Biochemist: The target is the halobacterial output domain-containing protein from Natrinema versiforme: MSDRGPIEYDIETNTYRVQYDFASVEPSVAVVDVLESITERESATLPPLYEVIDPEGLDTVLEHAQRATHTQQLSVSFRYHEFLVTVSGDGTIEVAVIEDEGSSDE

The starting design is this minibinder: HNNRVTVKYVLDVKLPNGKTFYIGLNITVDSKKEFEKIRKGVERLMEKYEELLEKRIKESEEEVKAAQ

Computed backbone of the complex, before any changes:
Amino acid sequence: MSDRGPIEYDIETNTYRVQYDFASVEPSVAVVDVLESITERESATLPPLYEVIDPEGLDTVLEHAQRATHTQQLSVSFRYHEFLVTVSGDGTIEVAVIEDEGSSDE
Amino acid sequence: HNNRVTVKYVLDVKLPNGKTFYIGLNITVDSKKEFEKIRKGVERLMEKYEELLEKRIKESEEEVKAAQ
Repeated sequence: MSDRGPIEYDIETNTYRVQYDFASVEPSVAVVDVLESITERESATLPPLYEVIDPEGLDTVLEHAQRATHTQQLSVSFRYHEFLVTVSGDGTIEVAVIEDEGSSDE
Repeated sequence: HNNRVTVKYVLDVKLPNGKTFYIGLNITVDSKKEFEKIRKGVERLMEKYEELLEKRIKESEEEVKAAQ
């Protein structure tokens, strides 16, 4: 089982970037893992990913994209609280911190 | 032949309470056959997005009513 890559932070875009091997870990699990690392929260204290995106759907789409012969040009983007999460078929997860002036909800 | 398929699915909706609901999916695969392999996953994602949107619209409408 290969390890997750380091979490890199791009201060110009306020974006965290990390590489996973989706053959070794499901994309939905990887999303939770990176969000826990960035927010320093345990998975039990994060709002459930299921309330934002269907984890089975995410995993199915990304798993099949890995089997494509040439490119992993697939990405799924969704908003999770103050974050914009982008999951790419090549194993890259990007988490951009978004400041939404109208957002005051929990 | 290269029959690459690109699908973009975006819900960018201004809710009745003035807030924005955004979900995006951007897919490019090498062929229609490859897209069919992921179609079910895409459909699940879209169904979830639509369910969330319906819930958020209803909640937003209730908030507006309560304020009147």

Structural biologist: Every structure and change in binding here is a prediction, not a measurement.

Biochemist: In the first round, does T20S/G24A/N26D/V29I reduce predicted binding?

Structural biologist: No, it increases it, making this the current lead. The binder's second strand shifts along the target's: backbone pairing with target Ser77 passes from position 24 to Asp26, and binder Thr28 takes over target Ser75. The larger Ile29 reaches target Leu74, while position 20 stays unengaged. No single mutation can take the credit.

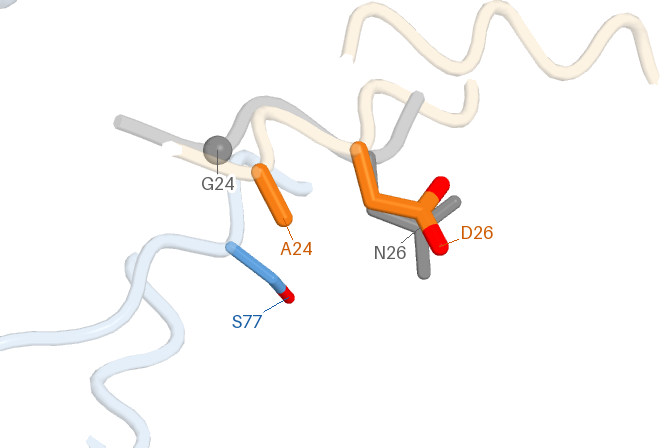
N26D and G24A near target Ser77, with old side chains gray, new ones orange and target residues blue. In every panel, a dashed line is a polar contact in that particular model; the description keeps to bonds found in a majority of the models.

Biochemist: Up, down or flat: predicted binding after I27F/E34D?

Structural biologist: Down. Strand residue 27 expands from touching target Val76 to touching Val61 and Leu74 too. Helix residue 34 trades target Thr71 for Ala68 and a hydrogen bond to Gln72. But the strand slips again and Ile29 loses target Leu74, perhaps to accommodate the bulky ring.

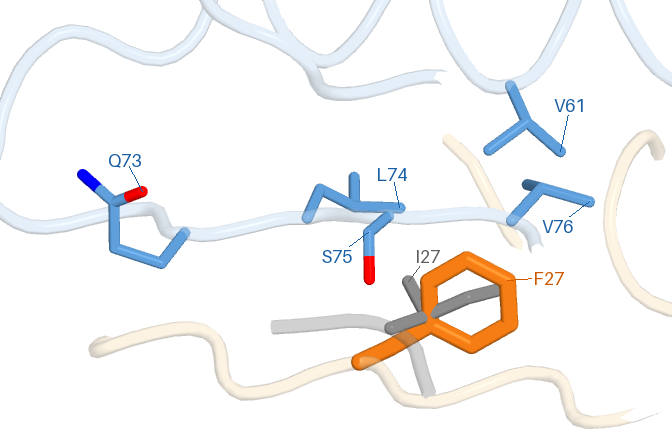
I27F beside target Val61, Gln73, Leu74, Ser75 and Val76.

Biochemist: Suppose we swap in L25P/K48R. Is that a predicted upgrade?

Structural biologist: No, a downgrade. The binder docks differently, losing Leu25's light touch on target Ile53, Val76 and Ser77, and helix residue Lys48's contact with target Asp54. Proline lacks a backbone NH and may disrupt the strand.

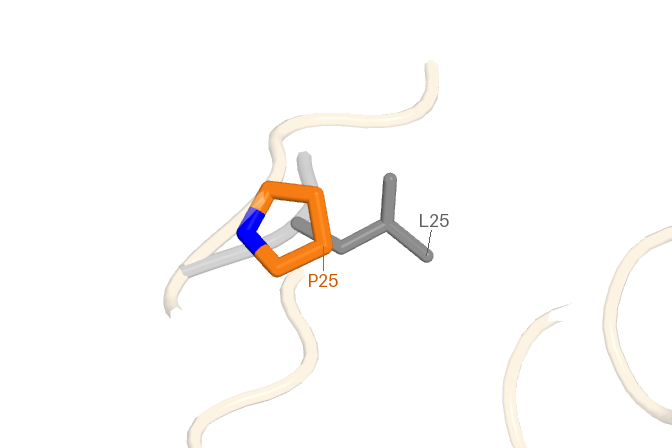
L25P, with the old binder overlaid on the new pose.

Biochemist: If the binder carries I29V/L45H, is binding expected to strengthen?

Structural biologist: No, to weaken. Ile29 leans on target Leu74, and helix residue Leu45 on target Ile53, Gly57 and Val61. Neither replacement holds a contact in the resulting pose. Polar histidine probably suits that greasy patch poorly.

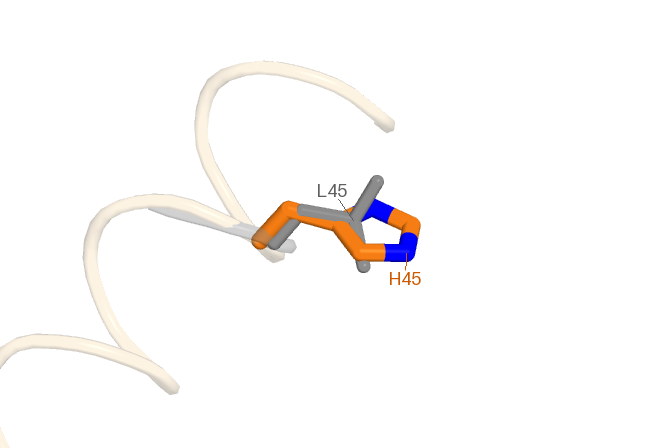
L45H, with the old binder superimposed.

Biochemist: Statement: L25D/Y49H would impair recognition of the target. True?

Structural biologist: True, according to the prediction. The binder repositions, and helix position 49 loses tyrosine's hydrogen bond to target Val52's backbone and its packing against Val52 and Ile53. Asp25 also makes no contact; a charge is plausibly unwelcome beside those hydrophobic residues.

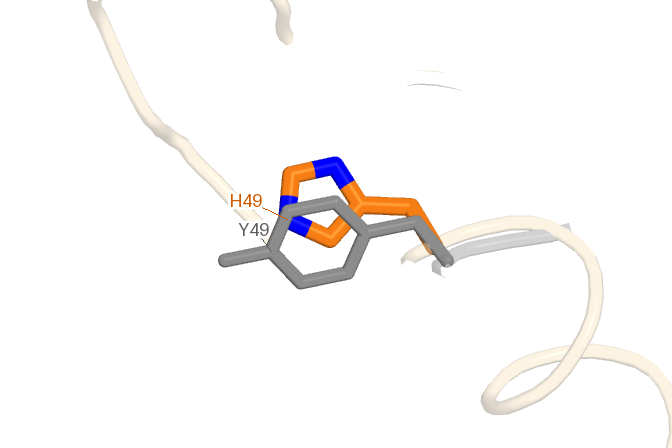
L25D/Y49H, shown at position 49 with the old binder overlaid.

Biochemist: Does L25Y/D30S/E34D/G41P reduce predicted affinity?

Structural biologist: Yes, it seems to fall sharply. No reliable pose emerges to compare with the current lead, where loop residue Asp30 touches target Gln73 and Glu34 touches target Thr71. Gly41 sits mid-helix, close to target Thr60 and Val61, so a helix-breaking proline is one suspect among the four.

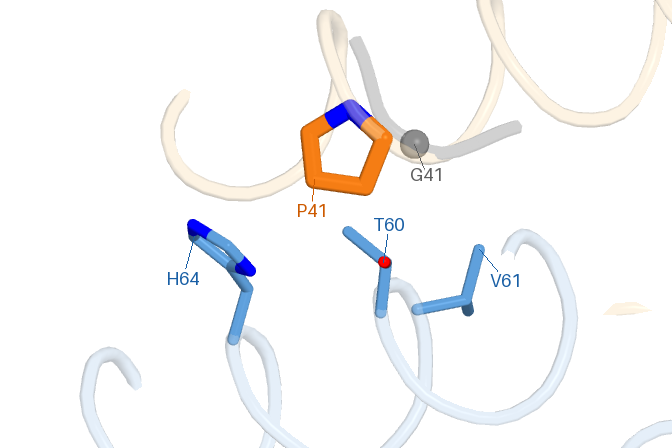
G41P near target Thr60, Val61 and His64.

Biochemist: Does L25A/K37V reduce predicted binding?

Structural biologist: Yes, it does, and the pose is again uncertain. Leu25 only grazes the target, as helix residue Lys37 does at target His64, so contacts explain little. Alanine may underfill the binder's core, and valine favors helices less than lysine.

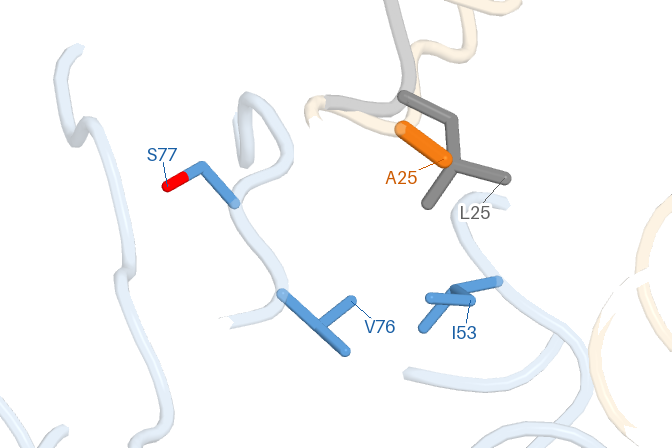
L25A laid onto the earlier pose, beside target Ile53, Val76 and Ser77.

Biochemist: Up, down or flat for N2F/S20A/D26L/T28E?

Structural biologist: Flat, as predicted here, so the current lead stays. Backbone pairing slides from target Ser77 to Ser75 for residue 26, and from Ser75 to Gln73 for residue 28. Loop position 2 stays unengaged, and Ala20 brushes target Arg79. Binder Tyr22 gains target Arg79 and Leu84, but Ile27 and Ile29 lose their packing, perhaps cancelling that gain.

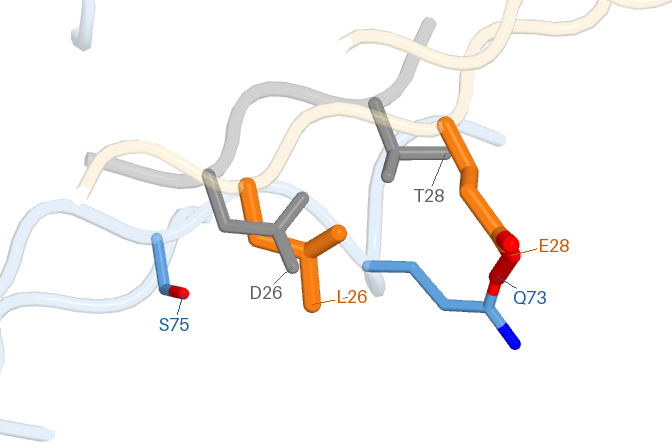
T28E and D26L beside target Gln73 and Ser75.

Biochemist: Would swapping in L25M/E34Q be a predicted upgrade?

Structural biologist: No, more of a wash, and it isn't kept. Both substitutions are conservative, yet the binder docks differently, without Leu25's light contacts or Glu34's contact with target Thr71. The contacts don't explain the unchanged result.

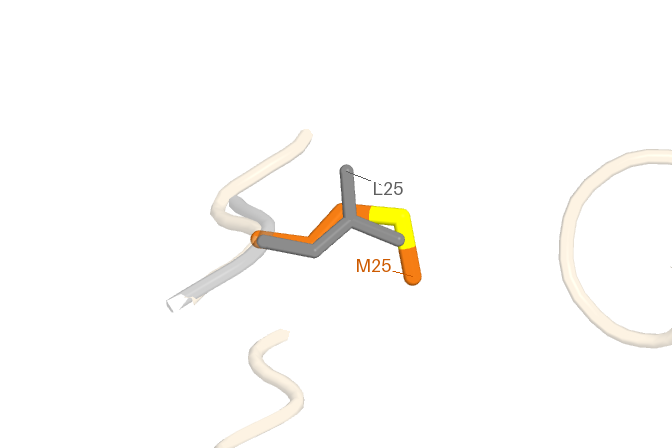
L25M, with the old binder laid onto the new pose.

Biochemist: With S20T/I23F, is binding expected to get stronger?

Structural biologist: Yes, much stronger, and this becomes the current lead. Previously unengaged, position 20 now hydrogen-bonds to target Arg79. Residue 23 moves from grazing target Val52 to grazing Val76, Ser77 and Phe78. The strand shifts, and binder Tyr22 pairs with target Arg79's backbone while lying against Ser77 and Leu84. Both new residues favor strands and may steady this alignment, though their effects aren't separated.

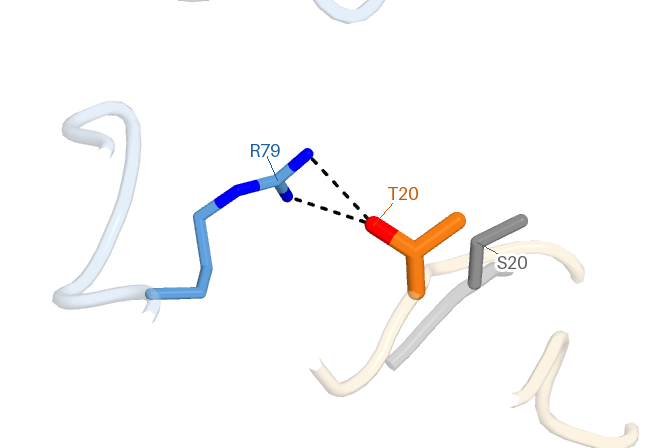
S20T beside target Arg79.

Biochemist: Statement: Y22T/K48M would impair recognition. True?

Structural biologist: True, the prediction is for severe impairment. The pose changes, Tyr22's contacts vanish, and position 48 leaves target Asp54. Threonine probably cannot cover target Leu84 as a ring does, and methionine removes a positive charge beside an acidic residue.

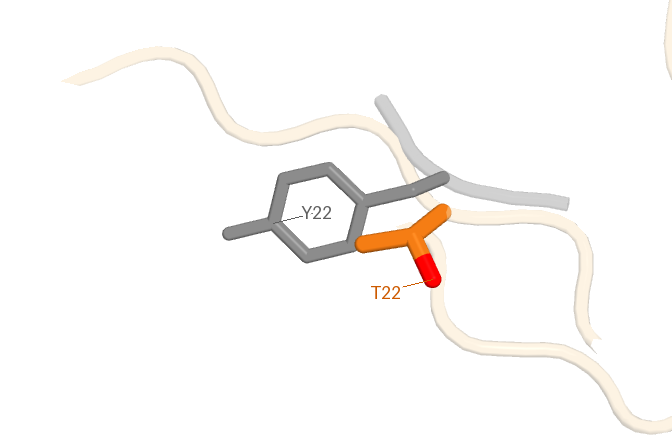
Y22T, with the old binder superimposed.

Biochemist: Does T20S/R56K reduce predicted affinity?

Structural biologist: Yes, it seems to drop steeply. The binder docks differently and position 20 loses its hydrogen bond to target Arg79. Helix position 56 has no stable contact before or after. Such mild chemistry hardly explains so large a change.

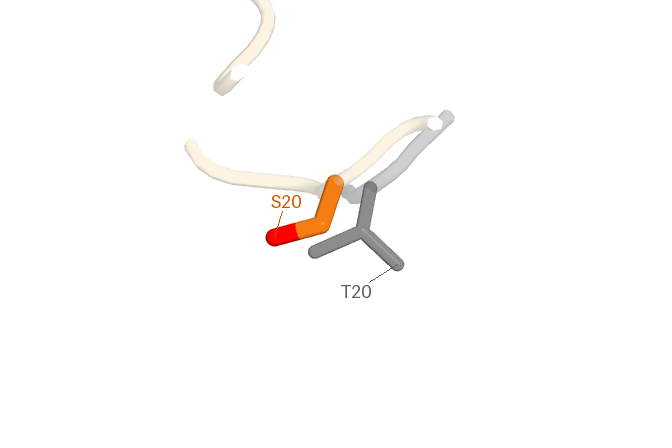
T20S, with the old binder overlaid on the new pose.

Biochemist: Does A24G/Y49A reduce predicted binding?

Structural biologist: No, it increases it, giving a new current lead. Gly24 keeps alanine's backbone pairing with target Ser77, while Ala49 gives up tyrosine's contacts with target Val52 and Ile53. Those contacts are evidently dispensable here. Smaller side chains might let the binder settle better, but the contacts don't show why.

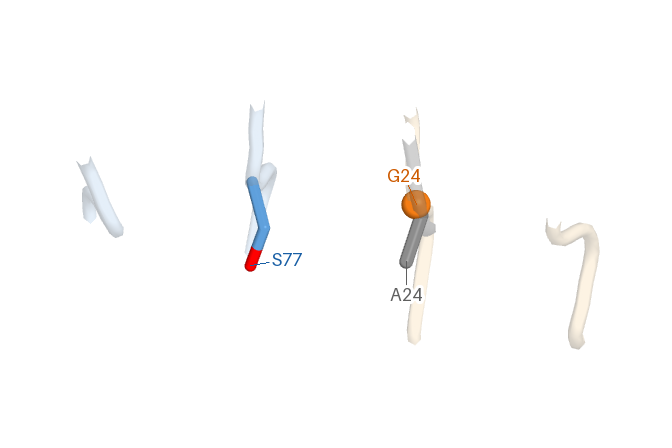
A24G beside target Ser77.

Biochemist: Up, down or flat: predicted binding after K19N/D26E/R44N/L52Q?

Structural biologist: Far down, with a different pose. Strand position 19 is unengaged either way, but Asp26's contacts with target Gln73 and Ser75 disappear. On the helix, Arg44's salt bridges to target Asp54 and Glu56 go, as does Leu52's packing on target Glu51 and Val52. Losing both charge pairing and hydrophobic cover is a plausible cause.

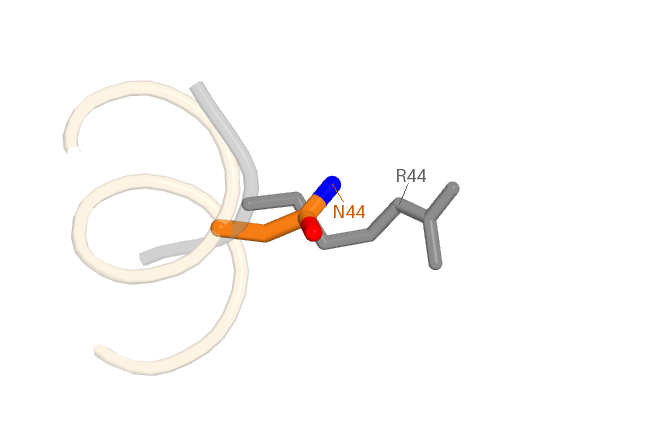
R44N, with the old binder superimposed.

Biochemist: Suppose we swap T20S/R56K into this current lead. A predicted upgrade?

Structural biologist: No, a wash, so it isn't kept. Ser20 only brushes target Arg79 where threonine hydrogen-bonds, position 56 remains unengaged, and binder Lys48 gains a hydrogen bond to target Tyr50's backbone. The same pair is costly before A24G/Y49A, so its effect appears to depend on the surrounding design.

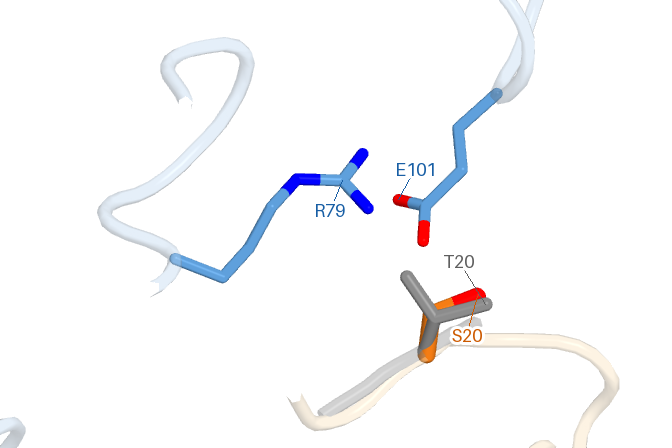
T20S near target Arg79 and Glu101.

Biochemist: If the binder carries D30H/K37L, is binding expected to strengthen?

Structural biologist: No, it stays about the same. Like aspartate, His30 pairs with target His70's backbone and hydrogen-bonds to Gln72, though it loses packing there. Leu37 rests on target His64, which lysine only skims, and binder Glu34 gains hydrogen bonds to target Thr69 and His70. The added contacts bring no clear benefit.

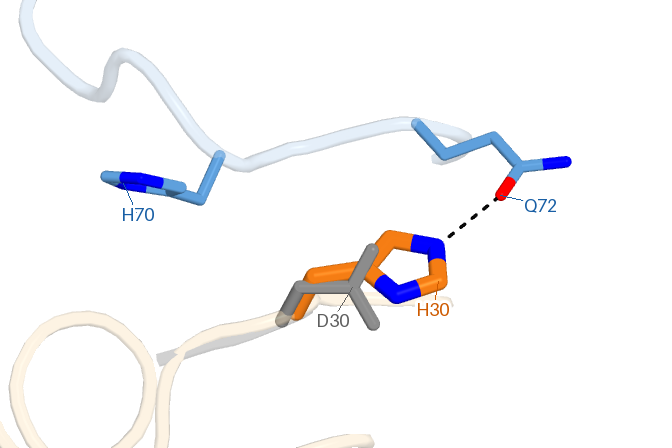
D30H beside target His70 and Gln72.

Biochemist: Which design comes out best?

Structural biologist: The lead from round thirteen, predicted to bind far better than the start, with a confidently modelled interface. Its net mutations are I23F/N26D/V29I/Y49A: HNNRVTVKYVLDVKLPNGKTFYFGLDITIDSKKEFEKIRKGVERLMEKAEELLEKRIKESEEEVKAAQ

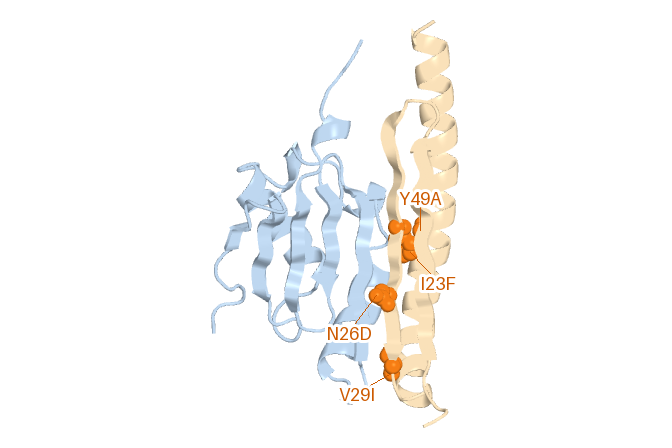
The final complex, with the target pale blue, the binder pale orange and changed side chains as orange spheres.

Biochemist: What does this target want from a binder?

Structural biologist: The predictions favor a strand paired along the target's edge, with binder residues 22, 24, 26, 28 and 30 making backbone bonds from target Arg79 to His70. They favor aromatic Tyr22 over target Leu84, a small residue at 24, and hydrophobic Phe23, Leu25, Ile27 and Ile29 against target Ile53, Val76, Leu74 and His70/Thr71, respectively. Thr20 adds a hydrogen bond to target Arg79, though serine can be tolerated.

On the helix, they favor hydrophobic Ile38, Leu45 and Leu52 covering the target's helical face, and positive Arg44 and Lys48 near target Asp54. Position 49 can be small, and 30 and 37 allow some variation.

They argue against proline in the strand or helix, charged or tiny residues at 25, extra bulk at 27, polar residues at 45 and 52, and removing the ring at 22 or the charge at 44. Since every round combines mutations, each of these single-position preferences is an inference.